Designing a nanobody against an archaeal GIY-YIG nuclease family protein

The target is a GIY-YIG nuclease family protein from an archaeon: MSEKKQKVERNYFRYTLKRGNKIVYFGITNNLKRRVSEHKQVGLKFTSMSKIGPAVSRQSALNWERSSKKKYKKSHKGELPEYSNR

The starting nanobody, numbered sequentially along its chain, is: QVQLVETGGGLVQPGGSLRLSCTASGFTVGNGDMTWYRQAPGKQRELVAVIHAGTSRANYTDSVRGRFTISRDNTKNMVYLQMNSLKPEDTAVYYCNVWDSDSWGQGTQVTVSS

Modelled complex:
């Protein structure tokens, strides 16, 4: 049987929202421009959005988001950033 | 595969109410940030509301805050949008989705006209 290779699409960006130097959100999206606009439309207050490295697979971005939230909780008395869901 | 079926749209007078429903399959609505978007004629699809995974926390655009309520029922795998005090400016096709998905349903038409 011929070998089947499936290319994993790398179209997700990992990002943070910050207010000054404080992280207020960890997120992933396949469209940074739309997502920034959506955050502003629903009233999140932030001063910057920082992209984390290049685009990756959706699964890799999800793993990063989970790991980042877990790490943040360890250093913040079990709390997530202000706008991250629980 | 992700599938979304929106229902509950219709024609309503200004000041009226509608409740939109979204039936999801291929994923669990409680595990993702669920959204409602709308698209008016000649405009881009825009976010209206989001309800965050694992909570009842929701955020809304200014144009609908106080009038619309997003909710979900994890046992039925459904998401809702209760729309009150409807205005002609709310006329659009409404879509639900999990945030970041490009898999769109057909949407449900809401028309607010006297």
């Amino acid at each position: 049987m011929s070998e089947k290779k499936q290319k994993v699409e790398r179209n997700y960006f990992r990002y943070t929202l910050k207010r000054g130097n404080k992280i207020v959100y960890f997120g992933i999206t396949n469209n940074l421009k739309r997502r920034v606009s959506e955050h502003k439309q629903v009233g999140l207050k932030f001063t910057s959005m920082s992209k984390i490295g290049p685009a990756v697979s959706r699964q890799s971005a999800l793993n990063w988001e989970r790991s980042s939230k877990k790490k943040y909780k360890k250093s913040h008395k079990g709390e997530l950033p202000e706008y991250s869901n629980r | 595969q992700v599938q979304l079926v929106e229902t509950g749209g219709g024609l309503v007078q200004p000041g009226g109410s509608l409740r939109l429903s979204c039936t999801a399959s291929g994923f669990t609505v409680g595990n993702g940030d669920m959204t409602w978007y709308r698209q008016a004629p000649g405009k881009q699809r825009e976010l209206v509301a989001v309800i965050h995974a694992g909570t009842s926390r929701a955020n809304y655009t200014d144009s609908v805050r106080g009038r619309f309520t997003i909710s979900r029922d994890n046992t039925k795998n459904m998401v809702y949008l209760q729309m009150n005090s409807l205005k002609p400016e709310d006329t659009a096709v409404y879509y639900c989705n999990v945030w970041d998905s490009d898999s769109w349903g057909q949407g449900t038409q809401v028309t607010v006209s006297s």

All structures and binding effects here are computational predictions that only experiments could confirm.

What happens when the nanobody receives N59D and D100F? In CDR2, N59 rests against target V42. In CDR3, D100 forms a salt bridge with target R35 and hydrogen bonds with Y12, T29 and N30. The pair is expected to reduce affinity, and the starting design remains the current lead. No reliable complex emerges. Phenylalanine cannot reproduce the aspartate's polar side-chain contacts, and a charge beside valine may also be costly.

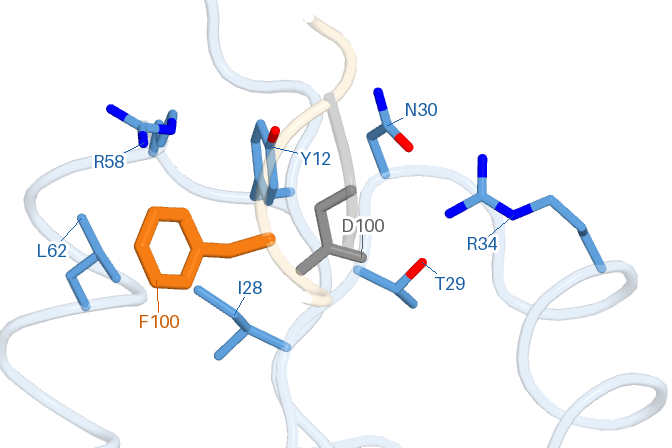
D100F is shown near target Y12, T29, N30 and R34, with the old side chain gray, the new one orange and target residues blue. Each close-up shows one of several predicted models, with close polar atoms joined by dashes; the text counts only contacts that most of the models share.

How do D100W and D102E fare? Nanobody D100 holds that same polar network, while D102 hydrogen-bonds to target N30. Binding is predicted to diminish, so neither substitution is kept. The binding arrangement is again uncertain. An aromatic ring may suit this polar patch poorly, though the longer acid at 102 could share the blame.

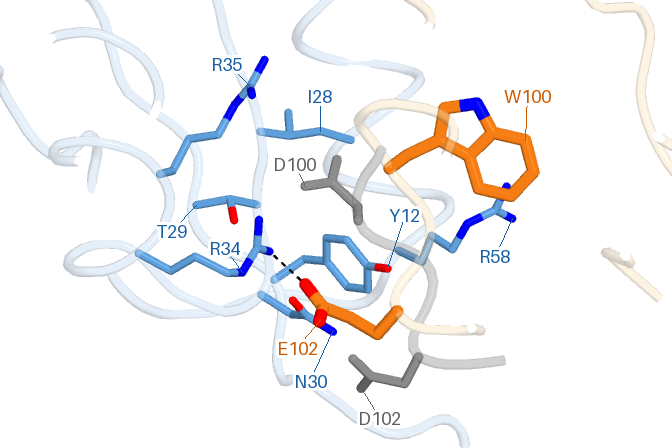
D100W and D102E are shown with target Y12, T29, N30, R34 and R35.

What about D33N with G54R? Nanobody D33, in CDR1, hydrogen-bonds to target N85, and G54, in CDR2, only grazes R86. Predicted affinity stays about level, and the current lead stands. N33 brushes target Y25 and N85, and R54 brushes L80 and R86. Nanobody A53 and W99 gain packing on target N85 and V42, respectively, perhaps offsetting the lost hydrogen bond.

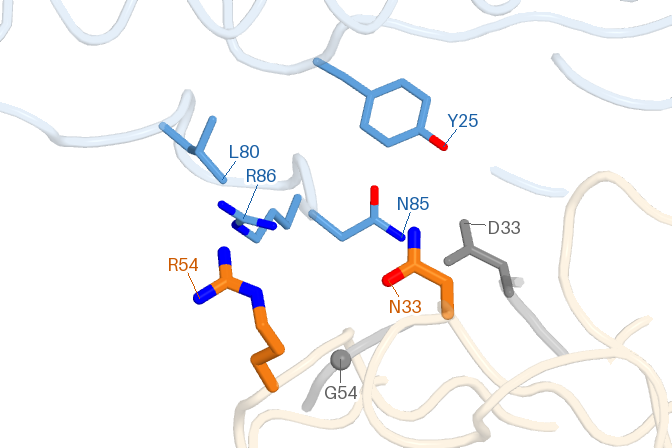
D33N and G54R are shown with target Y25, L80, N85 and R86.

Suppose the same nanobody positions, next to target N85 and R86, receive D33E and G54E. What follows? This combination is expected to reduce affinity and is dropped. It yields no dependable placement on the target, so the cause is unclear. A nearby arginine is evidently no guarantee that added acids will help.

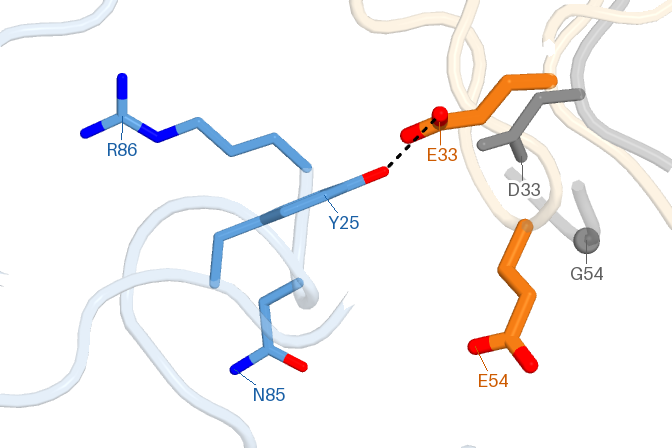
D33E and G54E are shown with target Y25, N85 and R86.

What does A53S do alone, given that this CDR2 alanine only skims target N85 and R86? It is predicted to boost binding, and the variant becomes the current lead. The serine itself makes no lasting target contact. However, nanobody H52 now packs against target Y25, and nanobody R57 and R65 hydrogen-bond to the backbone of target Y83 and V42, respectively. The benefit seems indirect, perhaps arising from how the loop sits.

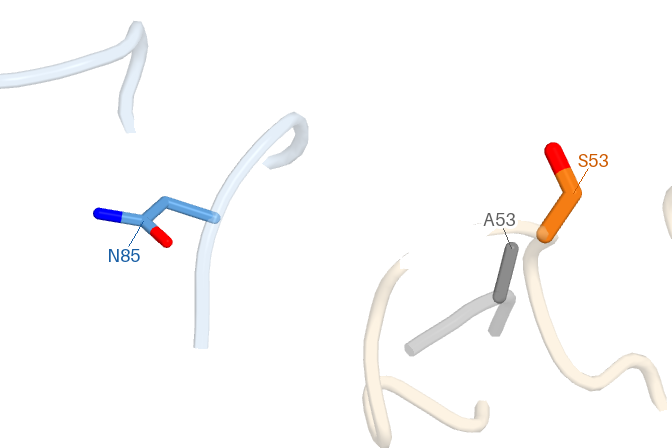
A53S is shown with target N85.

How does the new lead respond to D33S and D100S? Nanobody D33 now lies lightly against target Y25, while D100 forms salt bridges with R34 and R35 and hydrogen bonds with T29 and N30. A sharp reduction in affinity is expected, and the pair is discarded. No convincing complex is found. Serine is short and uncharged, so it may neither preserve the contacts at 100 nor reach alternatives, although position 33 could matter too.

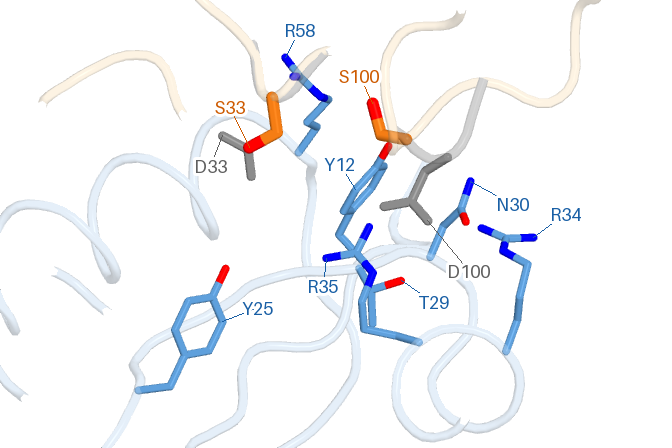
D100S and D33S are shown near target Y25, T29, N30, R34 and R35, with the variant laid onto the earlier design's pose.

What comes of H52Y with D100Q? Nanobody H52 packs on target Y25, and D100 is still paired with R34 and R35. Together they are expected to enhance affinity, and both enter the current lead. Y52 lies against target Y25, L44 and Y83. Q100 occupies a different site, packing on target I28 and L62 and hydrogen-bonding to E65, while its backbone bonds to R58. The larger ring probably covers the hydrophobic patch better, and a neutral amide can donate a hydrogen bond to a glutamate that would repel aspartate. These gains apparently outweigh the lost salt bridges, but neither substitution can be credited alone.

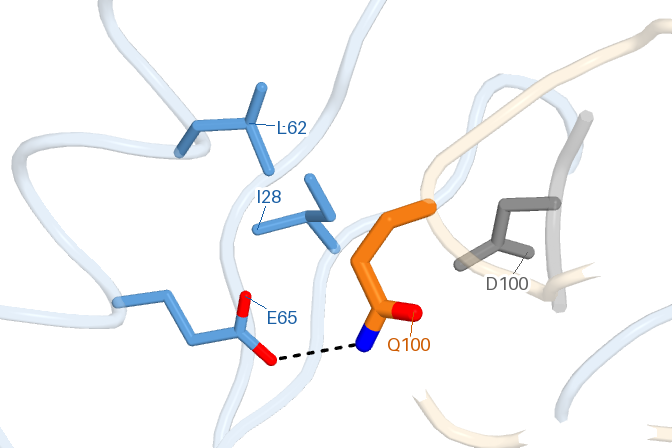
D100Q is shown with target I28, L62 and E65, with the old binder laid onto the new pose.

What is the effect of Y52F and D102E, when nanobody Y52 touches target Y25, L44 and Y83, and D102 hydrogen-bonds to N30? They are predicted to diminish binding and are not retained. F52 keeps target Y25 and L44 but loses Y83, and nanobody R57 loses its packing on target E82. E102 gains salt bridges with target R34 and R35, which seemingly do not make up for the reduced packing.

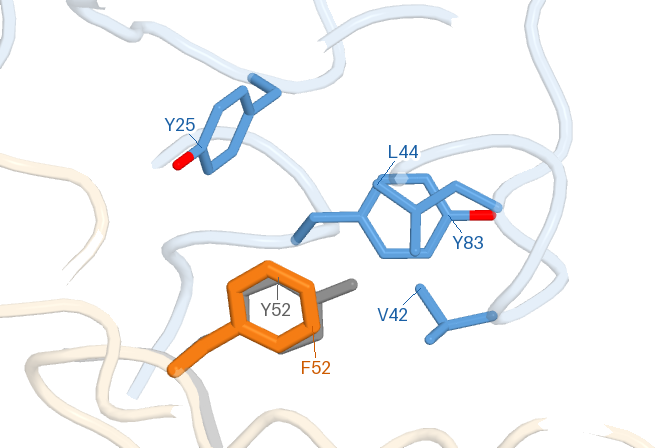
Y52F is shown with target Y25, V42, L44 and Y83.

How do G32P and Q100D compare with the current lead? Nanobody G32 has no persistent target contact, whereas Q100 engages I28, R58, L62 and E65. Expected affinity is reduced, leaving the lead unchanged. P32 also stays clear of the target. D100 forms a salt bridge with target R58 and keeps I28, but gives up L62 and E65. That may be a poor exchange, though proline could also strain CDR1.

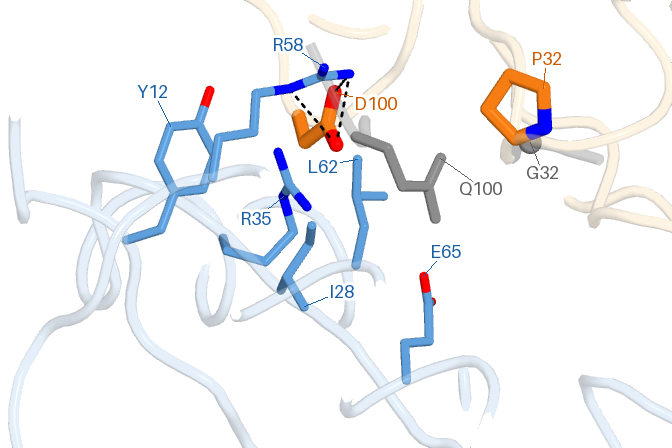
Q100D and G32P are shown with target I28, R58, L62 and E65.

What happens with R57I and N59L in CDR2? Nanobody R57 packs on target E82 and Y83 and forms a salt bridge with E82, while N59 rests on V42. The substitutions are predicted to boost binding, and both are carried forward. I57 retains the packing without the charge, and L59 spans target V42 and L44. Nanobody N31 also gains a hydrogen bond to target R86. Nonpolar side chains plausibly suit this surface because they are less costly to bury, although the individual contributions are unresolved.

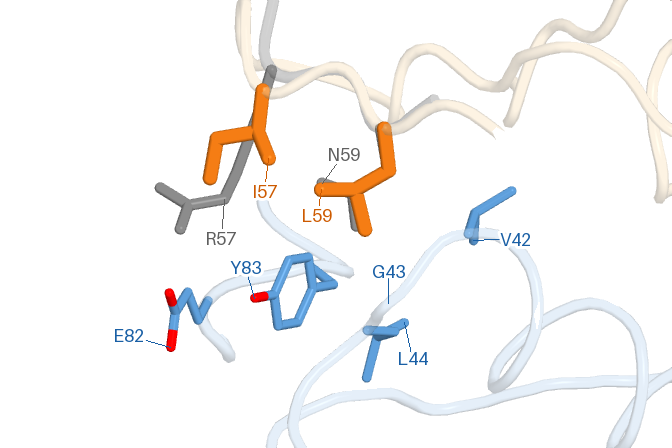
N59L and R57I are shown with target V42, L44, E82 and Y83.

On this background, what do D33E and G54R do? Nanobody D33 packs on and hydrogen-bonds to target Y25, close to the similarly charged E65, and G54 makes glancing contact with N85 and R86. The variant is expected to reduce affinity and is set aside. E33 keeps the same partners, R54 packs on target N85 and R86, and nanobody Y52 gains a hydrogen bond to target H39. These contacts do not explain the decline, though both new side chains lie near like charges.

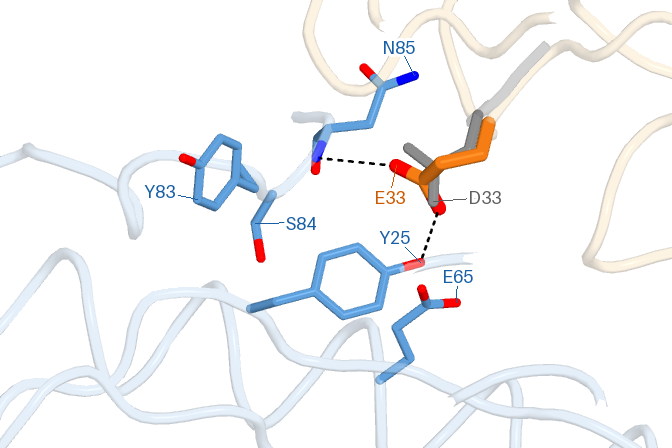
D33E is shown with target Y25, E65, Y83 and N85.

And D33H with S101R? Nanobody D33 again sits between target Y25 and E65, while S101, in CDR3, just reaches R58. Little change in binding is predicted, so the current lead stays. H33 preserves the Y25 contacts without the charge repulsion. R101 only brushes target Y12, R58 and L62, and the backbone of nanobody Q100 loses its bond to R58. A small gain and a small loss may cancel.

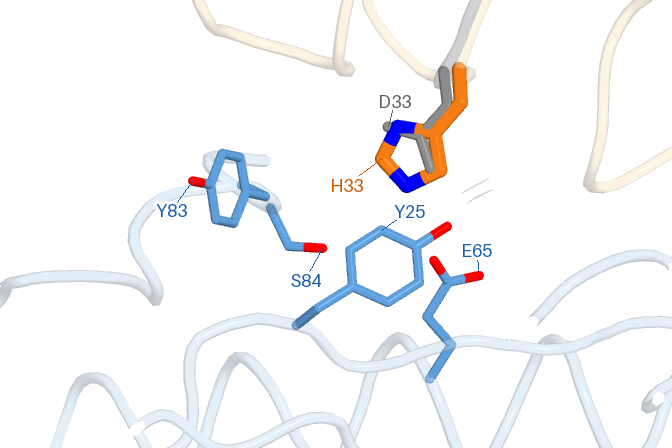
D33H is shown with target Y25, E65, Y83 and S84.

What results from N31D and S53D? Nanobody N31 packs on and hydrogen-bonds to target R86, and S53 lies loosely beside K69, S84, N85 and R86. Diminished binding is predicted, and neither is adopted. D53 gains a salt bridge with target K69 and a bond to the N85 backbone, but D31 holds R86 only through a backbone hydrogen bond. The lost packing, or the cost of stripping water from the new charges, may exceed the gain.

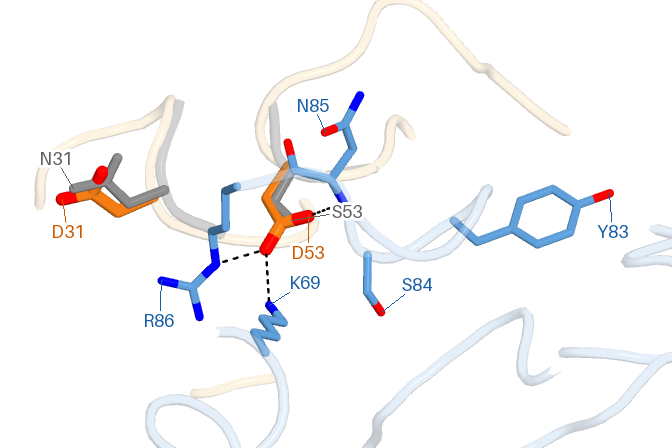
S53D and N31D are shown with target K69, S84, N85 and R86.

What if N31R alone replaces the nanobody asparagine that bonds to target R86? Affinity is expected to remain much the same, and the lead keeps N31. The hydrogen bond and packing disappear, and the two positive charges lie close together. This suggests that the R86 contact contributes little.

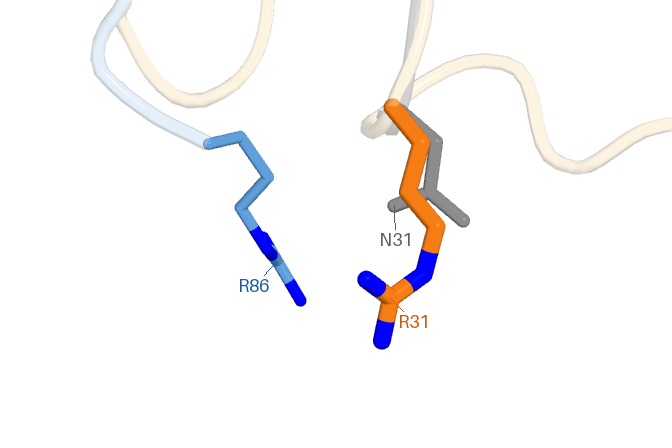
N31R is shown with target R86.

How do D33S and Y52Q perform, given that both original nanobody residues contact target Y25 and Y52 also covers L44 and Y83? They are predicted to diminish binding greatly and are rejected. The nanobody finds no well-defined position. Glutamine lacks the ring's broad packing surface, and serine may be too short to reach target Y25, so this patch could lose support from both sides.

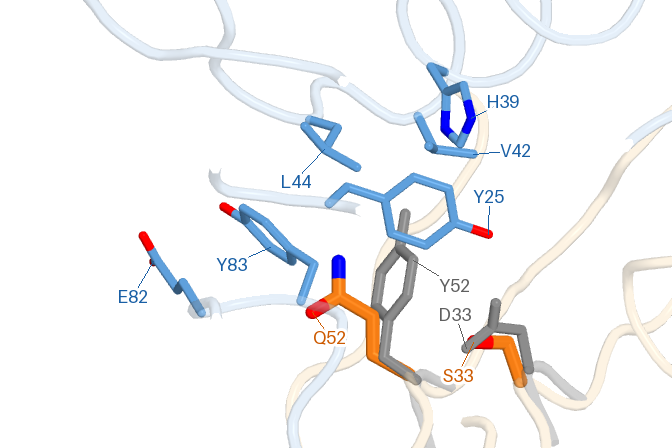
Y52Q and D33S are shown near target Y25, L44 and Y83, with the variant laid onto the earlier design's pose.

What follows from combining Y52F and Q100D? Nanobody Y52 covers target Y25, L44 and Y83, and Q100 meets I28, R58, L62 and E65. Affinity is expected to be much reduced, so the current lead holds. F52 retains its packing partners, but D100 again loses target L62 and E65. Nanobody N31 and I57 also lose contact with target R86 and E82, respectively. The aspartate is the more visible suspect, though the missing tyrosine hydroxyl may contribute.

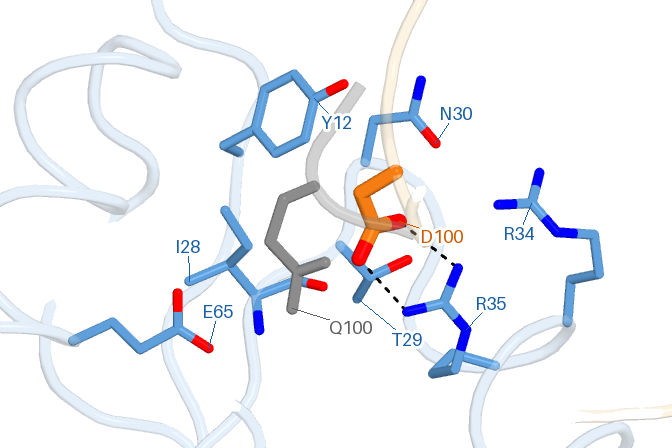
Q100D is shown with target Y12, I28, R35 and E65.

What do Y52K and T55N bring, when nanobody Y52 occupies the patch around target Y25 and T55 packs on N85? The prediction is steeply diminished binding, and the pair is not kept. No trustworthy complex results. Putting a flexible, charged lysine where a ring meets hydrophobic side chains is a likely cause, but the effect of T55N cannot be separated.

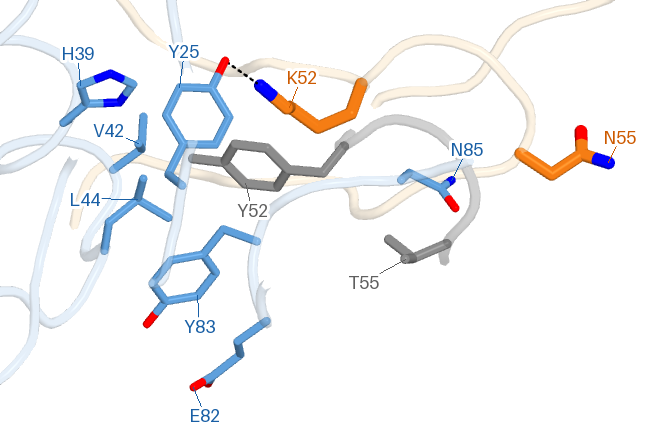
Y52K and T55N are shown with target Y25, L44, Y83 and N85.

The best design overall carries H52Y, A53S, R57I, N59L and D100Q. It has a confidently modelled interface and is predicted to bind far better than the starting nanobody.

Its sequence is: QVQLVETGGGLVQPGGSLRLSCTASGFTVGNGDMTWYRQAPGKQRELVAVIYSGTSIALYTDSVRGRFTISRDNTKNMVYLQMNSLKPEDTAVYYCNVWQSDSWGQGTQVTVSS

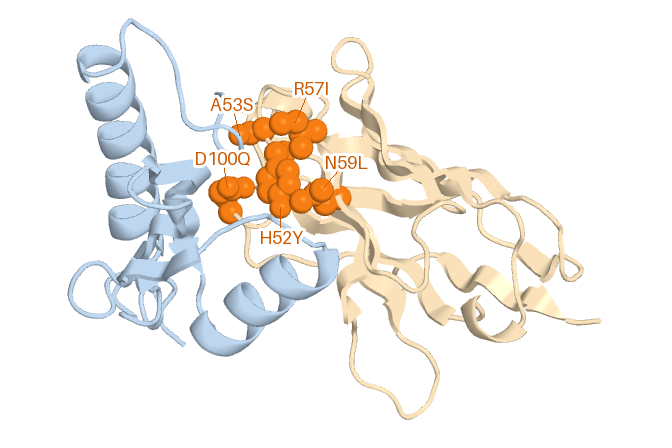
The whole final complex is shown with the target pale blue, the nanobody pale orange and the side chains that differ from the start as orange spheres.

The predictions favor a nanobody whose CDR2 covers target Y25, V42, L44 and Y83 with aromatic and aliphatic side chains: tyrosine at 52, isoleucine at 57 and leucine at 59, with serine at 53 helping indirectly. In CDR3, they favor glutamine at 100, which combines packing on target I28 and L62 with a hydrogen bond to E65. Nanobody W99 rests on target Y25, R35 and H39, and framework Y37 and L47 meet target E38, although these positions are never varied. Position 33 appears to need a side chain that reaches target Y25, with aspartate or histidine acceptable, while position 31 seems more forgiving.

The predictions disfavor variants that replace the tyrosine at 52, restore aspartate at 100, or put serine or glutamate at 33, though all of these come from paired substitutions. Adding acids simply to meet the target's basic residues is also unpromising, since new salt bridges repeatedly accompany lost packing and weaker predicted binding.